The target is the acyl-CoA thioester hydrolase of Thermotomaculum hydrothermale.

Target sequence: MWRVFMFSYKHRVRYYETDKMGVAHHSSFVYWFENARVEFLRDLGIDYKDIENAGYNLAVVEINGRFLKPVFYDELISIKVKASRFDGKYAKFDYYVFNEKSETVVKGCTKHFVVDRELKRVKLPDVFLNKIKEKLQERE

Starting minibinder sequence: MKKYIVYAKVENFIEPFPFYDADMTGRFNYTKDGTLKVELEVVFKSKKNAEFFFAYLEKKLKENGAKVEEFKLEEVN

Computed backbone of the complex, before any changes:
């Protein structure tokens, strides 16, 4: 089986991200997905803040998660991210979370529409879109 | 195989909760008047886990005074 390279983001689970039993909240994964997504774009050479400053955002319209195993306080987790669709109006990112034993603990995705400051669905300007598409193509 | 679905359709409510061995879907609609409409669907294999989560979410919805359009627990084949 050939291998598709995936960007990897590491995160150490913090006390405030867990309940009294030391188990990570589901909401923590949403924040971890966001961080991984932003760092993935940065690794492509795209500062998400530049997109925001230009008046655009990737508004989350759907989050899916399959939560297979708990994650605990102080674990060093690995989150792999890829952009499975990115056409300038719609974006889909896939996430795979691994614990310290390299077991898959969460599989997820986020789906986004590109919006302007009025939350109206628009197309991402070509200056950003072309760079993103070019960089994604280089990694295939 | 039996599945148990906790479903909620609410406004301006997002709740963190610890849970595993379930499939979760959250959908978000950003309306013109600034209301965030949230559709949450959590699918369990265990009836007891679904019932526990349903009671937990019911408590959280009441505590936050959330506007609830739909809230139910269903068994599905």
């Amino acid at each position: 089986m050939w291998r598709v390279f995936m960007f990897s983001y590491k995160h150490r689970v913090r006390y405030y991200e867990t309940d009294k039993m030391g188990v990570a909240h589901h909401s923590s994964f949403v924040y971890w997905f966001e961080n991984a997504r932003v760092e993935f774009l940065r690794d492509l050479g795209i500062d998400y803040k530049d997109i925001e400053n230009a008046g655009y955002n990737l508004a989350v319209v759907e989050i899916n998660g399959r939560f297979l195993k708990p994650v605990f306080y102080d674990e060093l987790i690995s989150i792999k991210v890829k952009a499975s669709r990115f056409d300038g109006k719609y974006a889909k990112f896939d996430y795979y979370v691994f614990n310290e034993k390299s077991e898959t603990v969460v599989k997820g995705c986020t789906k986004h529409f590109v919006v302007d400051r009025e939350l109206k669905r628009v197309k991402l300007p070509d200056v950003f879109l072309n760079k993103i598409k070019e960089k994604l193509q280089e990694r295939e | 195989m039996k599945k148990y679905i906790v479903y909620a359709k609410v406004e301006n409510f997002i709740e963190p909760f610890p849970f595993y061995d379930a499939d979760m879907t959250g959908r978000f609609n950003y309306t013109k008047d600034g209301t965030l409409k949230v559709e949450l669907e959590v699918v369990f294999k265990s009836k007891k886990n679904a019932e526990f989560f349903f009671a937990y979410l019911e408590k959280k919805l009441k505590e936050n005074g959330a506007k609830v359009e739909e809230f139910k627990l269903e068994e599905v084949n």

Every structure and binding outcome here is a computed prediction, and none comes from an assay.

The first step puts glutamine in place of the binder's Asp21, a loop residue whose backbone hydrogen-bonds to that of the target's Phe67. The Gln21 variant is predicted to bind the target about as well as the starting design, which remains the running best. The hydrogen bond survives, probably because it needs no particular side chain.

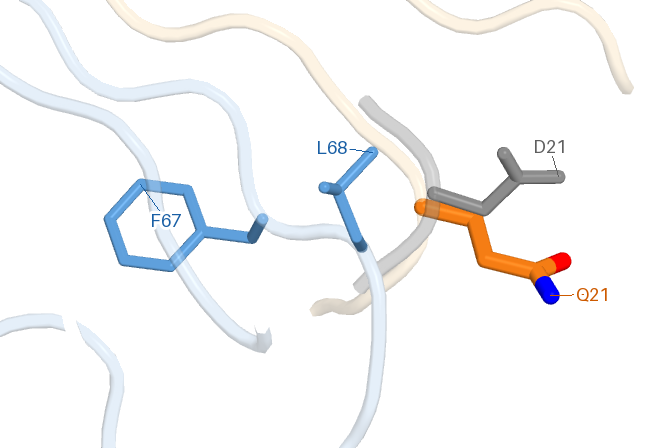
Glutamine in place of binder Asp21 near target Phe67 and Leu68, with the old side chain gray, the new one orange and the target's residues blue. The close-ups each come from a single predicted structure, whose polar contacts are dashed; only those that persist from model to model count as bonds in the text.

Next, the binder takes serine in place of Phe19, serine in place of Met24 and histidine in place of Arg27. Loop residue Phe19 hydrogen-bonds through its backbone to target His26. In the binder's second strand, Met24 pairs with target Gly65 and lies against Phe67, while Arg27 forms a salt bridge with target Glu62. Set against the running best, this variant is a far weaker binder in the prediction. No reliable bound arrangement emerges. Losing hydrophobic bulk and a charge pair together could explain that, but the effects cannot be separated.

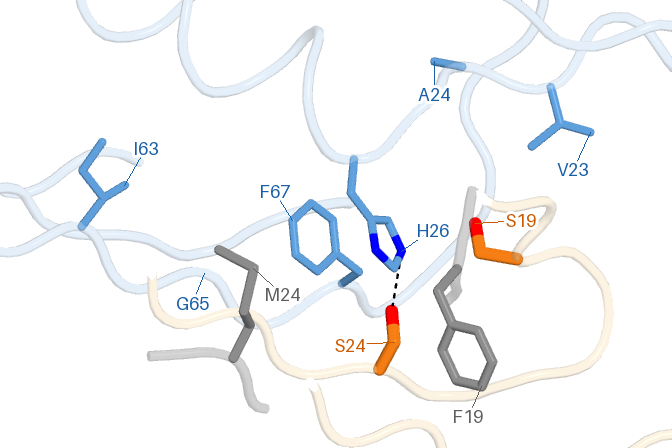
Serines in place of binder Phe19 and Met24, with target His26, Gly65 and Phe67.

Three mutations then fall on that strand: asparagine in place of Asp23, glutamine in place of Arg27 and arginine in place of Phe28. Asp23 and Arg27 form salt bridges with the target's Arg66 and Glu62, and Phe28 rests on its Val60, Val61 and Ile63. Introduce these and what you get is a steep decline in predicted binding. The model cannot place the binder with confidence. Neutralizing the charge pairs and bringing a charge to a hydrophobic patch are both plausible causes.

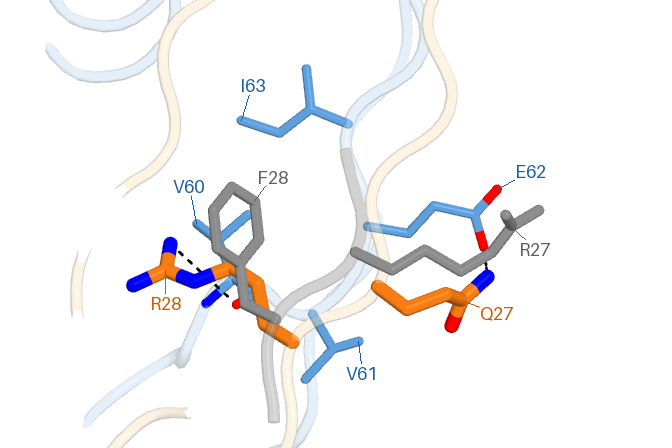
Arginine in place of binder Phe28 and glutamine in place of Arg27, with target Val60 to Ile63.

The following step puts isoleucine in place of binder Gly26, which pairs backbone to backbone with target Ile63. The Ile26 variant is predicted to bind better than the running best and takes over that role. The pairing is unchanged, and binder Pro16 loses its packing on target Ser27. With no new contact to account for the gain, a likely reason is that beta-branched isoleucine steadies a strand that glycine leaves flexible.

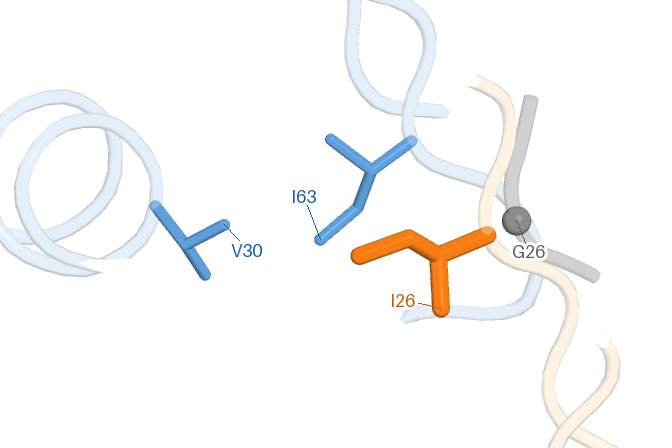
Isoleucine in place of binder Gly26, with target Val30 and Ile63.

Glycine goes in place of binder Asp21, which now only grazes target Phe67. Set against the running best, the Gly21 variant is modelled as a roughly equivalent binder and is not kept. Its backbone hydrogen-bonds to Phe67, while binder Phe19 stops packing on that ring. The aspartate side chain appears to contribute little.

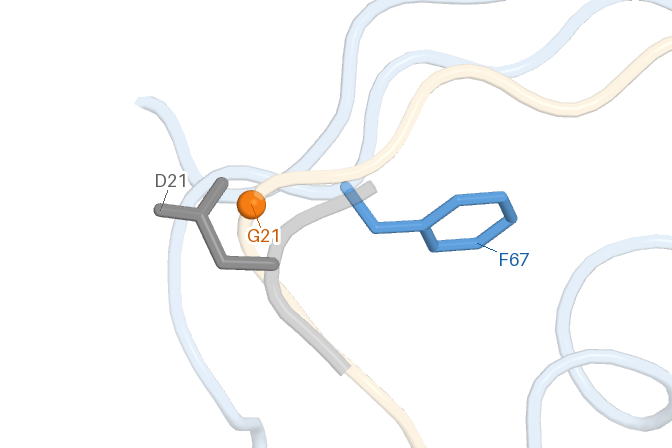
Glycine in place of binder Asp21, with target Phe67.

The binder next receives methionine in place of Tyr20, histidine in place of Arg27 and methionine in place of Phe28. Tyr20 just brushes target Phe67, Arg27 pairs with target Glu62, and Phe28 covers target Val60, Val61 and Ile63. The result is a large drop in predicted binding, with no dependable docked structure. All three variants that fail to dock lack Arg27, which suggests that its salt bridge matters, although it is never changed alone.

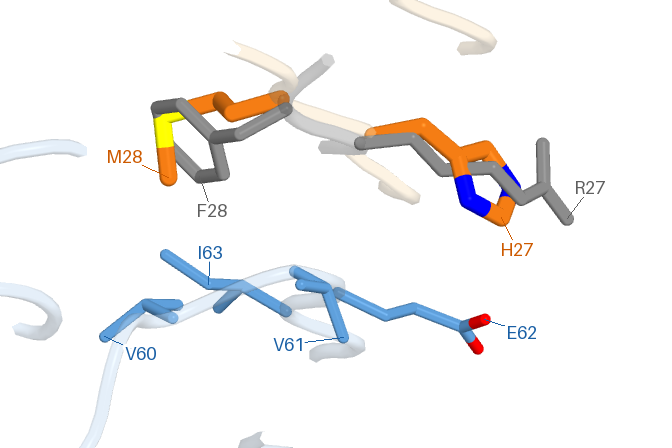
Methionine in place of binder Phe28 and histidine in place of Arg27, with target Val60 to Ile63.

Arginine is tried in place of binder Phe19, whose ring lies against target His26 and Phe67. The Arg19 variant is expected to be about as good a binder as the running best, which stays. Arginine still packs on His26 and hydrogen-bonds to it through the backbone, but gives up Phe67. Its long side chain may stand in for part of the ring.

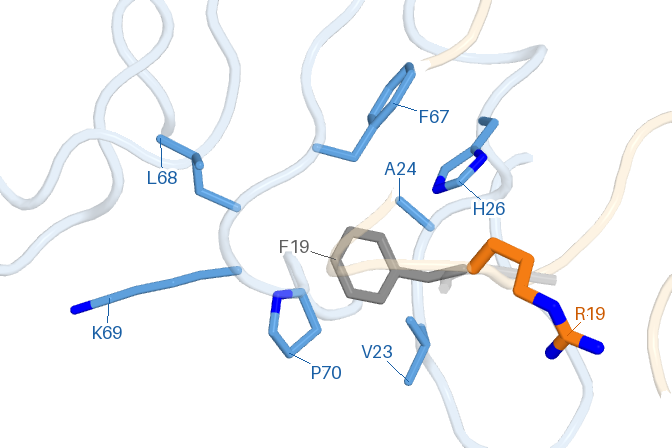
Arginine in place of binder Phe19, with target residues including His26 and Phe67.

The next step combines lysine in place of binder Pro16, asparagine in place of Pro18 and leucine in place of Phe28. Pro16 leans on target His25, Pro18 is in marginal contact with target Asp19 and His26, and Phe28 sits on the patch of Val60, Val61 and Ile63. Set against the running best, this variant is a stronger predicted binder, and all three mutations carry forward.

Lys16 keeps the His25 contact and hydrogen-bonds to the backbone of target Tyr16. Asn18 hydrogen-bonds to target His25 and the backbone of Ala24, and binder Phe17 settles against target Ser27. Leu28 retains the valine contacts and the backbone pairing with Val61. The gain may come from giving the loop hydrogen-bonding groups that proline lacks, but no mutation can be credited alone.

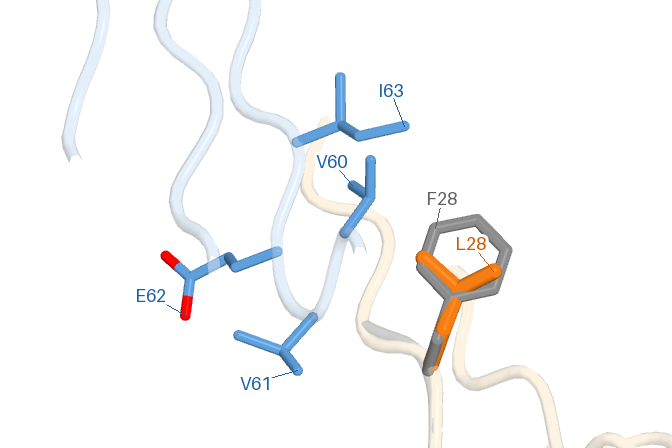
Leucine in place of binder Phe28, with target Val60 to Ile63.

Serine then goes in place of binder Ile26, the backbone partner of target Ile63. Introduce it and predicted binding declines. The pairing persists, but the binder's loop shifts, and Asn18 trades target Ala24 and His25 for Asp19. Both serine and glycine fare worse than isoleucine here, consistent with a preference for a hydrophobic, strand-forming residue.

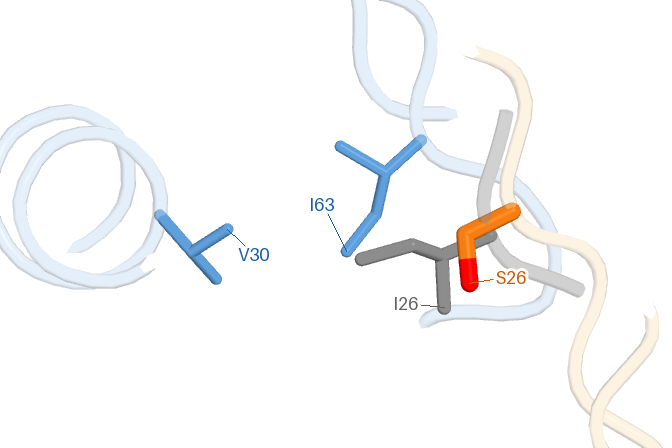
Serine in place of binder Ile26, with target Val30 and Ile63.

Another step puts isoleucine in place of binder Met24, which pairs with target Gly65 and packs on Phe67. The Ile24 variant is predicted to be a far worse binder than the running best. It keeps both contacts and adds target His26, while binder Phe19 loses Phe67 and Phe17 loses Ser27. The contacts do not readily explain so large a loss. Possibly a branched side chain crowds a space that flexible methionine can thread.

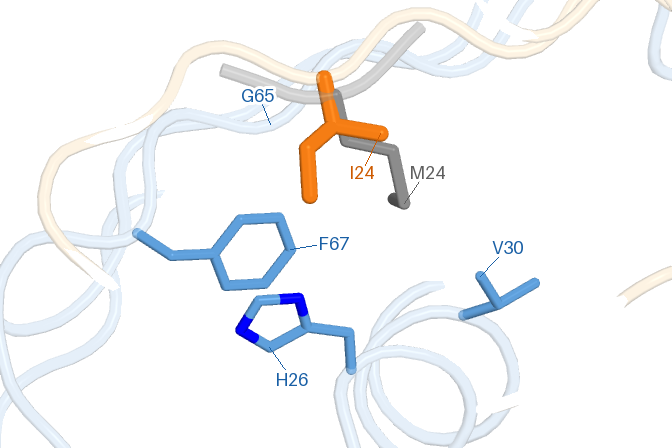
Isoleucine in place of binder Met24, with target His26, Val30, Gly65 and Phe67.

Isoleucine in place of binder Met24 is then joined by glycine in place of Tyr20 and valine in place of Ala22. Met24 lies on target Phe67, Tyr20 has no lasting contact, and Ala22 skims target Gly65 to Phe67. Set against the running best, the variant is computed to bind much more weakly. Val22 packs on and pairs with Phe67, Gly20 scarcely reaches it, and Ile24 again meets target His26. Ile24 alone causes a large loss, so it could account for this one.

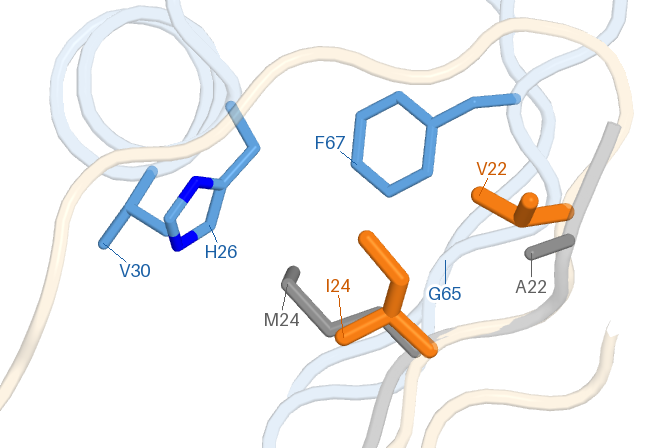
Isoleucine in place of binder Met24 and valine in place of Ala22, with target His26, Val30, Gly65 and Phe67.

Glutamine in place of binder Asp21 returns on the current running best, where the aspartate hardly touches target Phe67. Introduce it and there is no real shift in predicted binding, so it is not adopted. Gln21 pairs with the Phe67 backbone and binder Tyr20 gains target Val23 and Pro70, while Asn18 lets go of target Ala24 and His25. The loop seems able to exchange contacts at little cost.

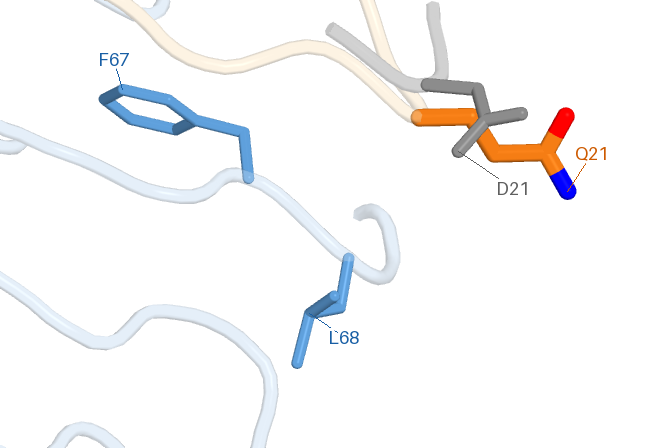
Glutamine in place of binder Asp21, with target Phe67 and Leu68.

Methionine goes in place of binder Ala22, a loop residue in light contact with target Gly65, Arg66 and Phe67. The Met22 variant is modelled as a worse binder than the running best. It packs on target His26 and Phe67 and pairs with the Phe67 backbone, so extra contact does not guarantee a gain. Its bulk may compete with binder Phe19 and Met24 for the same surface.

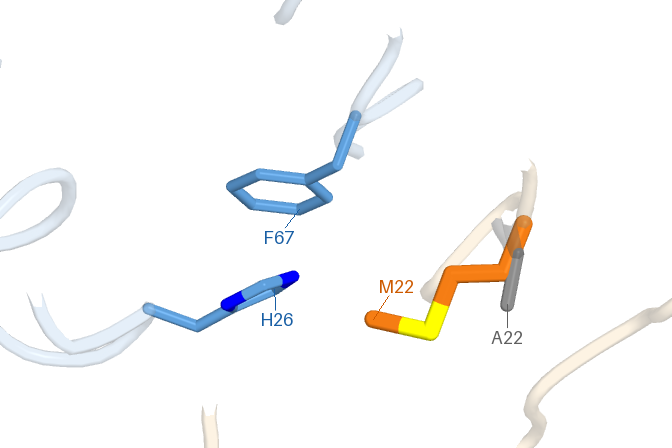
Methionine in place of binder Ala22, with target His26 and Phe67.

Next comes glutamate in place of binder Asp23, the salt-bridge partner of target Arg66. Set against the running best, the Glu23 variant is predicted to be about equivalent, and aspartate stays. The longer side chain leaves Arg66 to pack on and hydrogen-bond to target Asn64. This salt bridge therefore looks replaceable, at least by another polar contact.

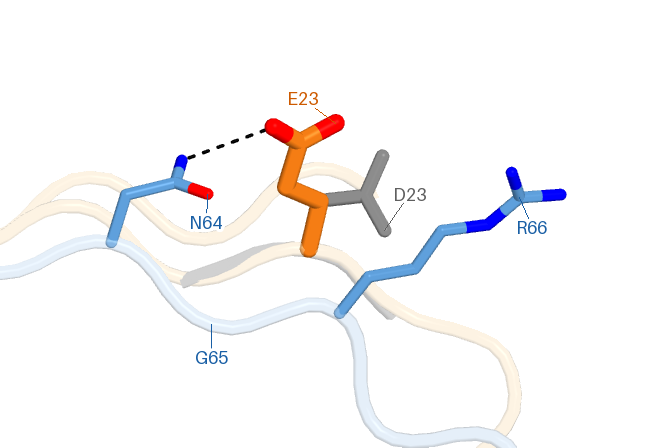
Glutamate in place of binder Asp23, with target Asn64, Gly65 and Arg66.

At the far end of the strand, phenylalanine goes in place of binder Thr31, which has no consistent contact with the target. Introduce it and what you get is an improvement in predicted binding, making this the running best. Phe31 only brushes target Leu119, and the distant binder Asn18 adds packing and a hydrogen bond with target Asp19. The ring may shield the edge of the interface or steady the binder, but its slim contact leaves the cause uncertain.

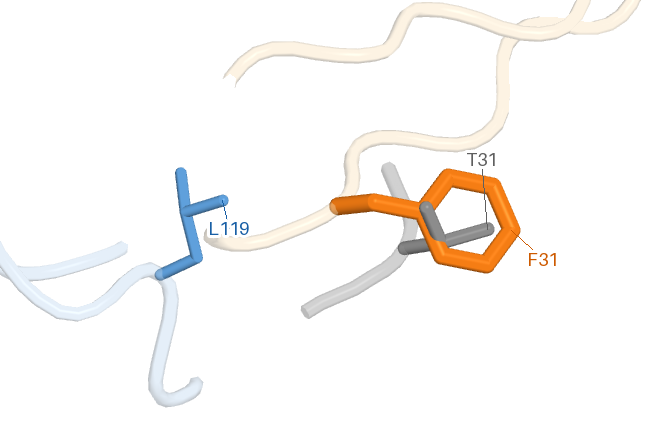
Phenylalanine in place of binder Thr31, with target Leu119.

The binder then takes leucine in place of Ile14, valine in place of Ala22 and glutamate in place of Asp23. Ile14 grazes target Ser27, Ala22 grazes target Gly65 and Phe67, and Asp23 forms the salt bridge with Arg66. This variant is expected to bind worse than the running best. Leu14 makes no stable contact, Val22 presses on Phe67, and Glu23 hydrogen-bonds to Asn64 while only packing on Arg66. Since Glu23 alone is neutral on the earlier design, suspicion falls on the other two, and bulk at position 22 would fit the methionine result.

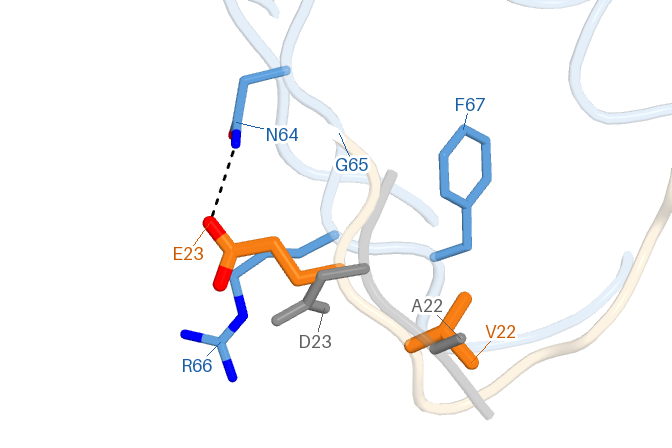
Glutamate in place of binder Asp23 and valine in place of Ala22, with target Asn64 to Phe67.

Asparagine goes in place of binder Lys32, a loop residue just within reach of target Glu118 and Leu119. Set against the running best, the Asn32 variant is a weaker predicted binder. It keeps only a faint contact with Glu118, and binder Leu28 loses the packing it has by now made on target Ile63. Lysine may supply a loose attraction to Glu118 that a shorter, neutral side chain cannot.

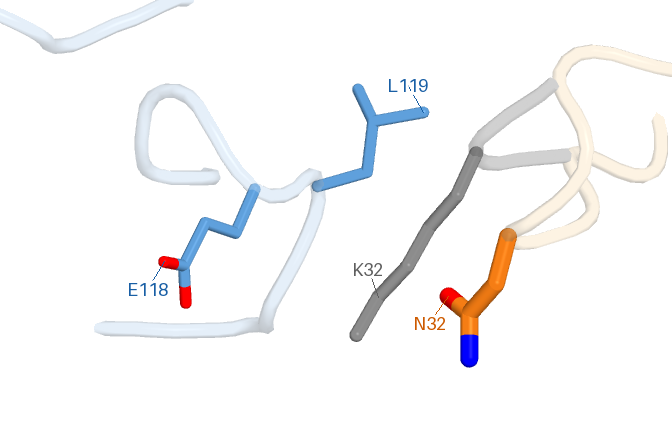
Asparagine in place of binder Lys32, with target Glu118 and Leu119.

Another step brings tyrosine in place of binder Phe19, glutamate in place of Asp23 and isoleucine in place of Met24. Phe19 packs on target His26 and Phe67, Asp23 pairs with Arg66, and Met24 rests on Phe67. Introduce these and predicted binding falls sharply. Tyr19 keeps only its backbone hydrogen bond to His26, Glu23 turns to target Asn64, and Ile24 sits against His26 and Phe67. Ile24 is the likeliest cause, since every variant carrying it fares far worse.

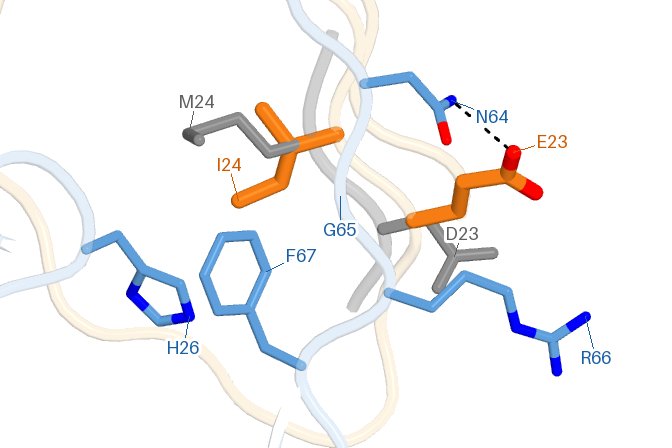
Isoleucine in place of binder Met24 and glutamate in place of Asp23, with target His26 and Asn64 to Phe67.

The best design overall carries Lys16, Asn18, Ile26, Leu28 and Phe31. It is predicted to bind far better than the starting design, and its interface is modelled with confidence.

Final sequence: MKKYIVYAKVENFIEKFNFYDADMTIRLNYFKDGTLKVELEVVFKSKKNAEFFFAYLEKKLKENGAKVEEFKLEEVN

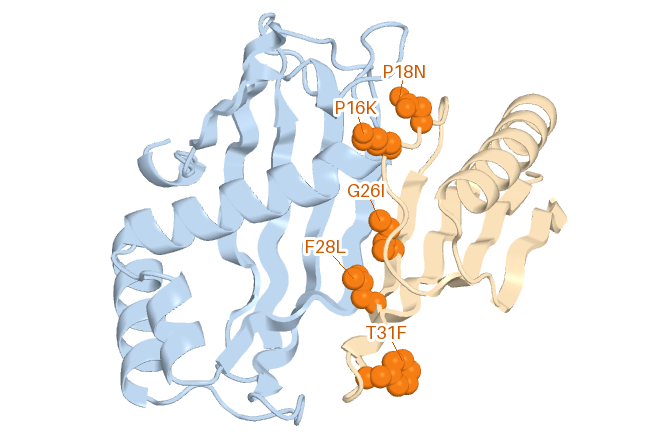
The final complex, with the target pale blue, the binder pale orange and the side chains that differ from the start as orange spheres.

The predictions favor a binder strand that pairs with the target's backbone at Val61, Ile63 and Gly65. Along it, they favor methionine at binder position 24 against target Phe67, a strand-forming isoleucine at 26, and arginine at 27 facing target Glu62, though the evidence for arginine comes only from combined mutations. Leucine or phenylalanine at 28 covers target Val60, Val61 and Ile63, and either acidic residue serves at 23. Binder Thr25 and Tyr30, both untested, add contacts with target Asn64 and Val60 respectively. Beyond them, phenylalanine at 31 and lysine at 32 are preferred near target Glu118 and Leu119.

In the binder's loop, the predictions favor Lys16 and Asn18, tested only together with Leu28, as polar partners for the target surface around Asp19 and His25, with Phe17 pairing to target His26. Position 21 is permissive, and 19 accepts arginine as well as phenylalanine. They disfavor isoleucine at 24, glycine or serine at 26, added bulk at 22, and combinations that remove Arg27.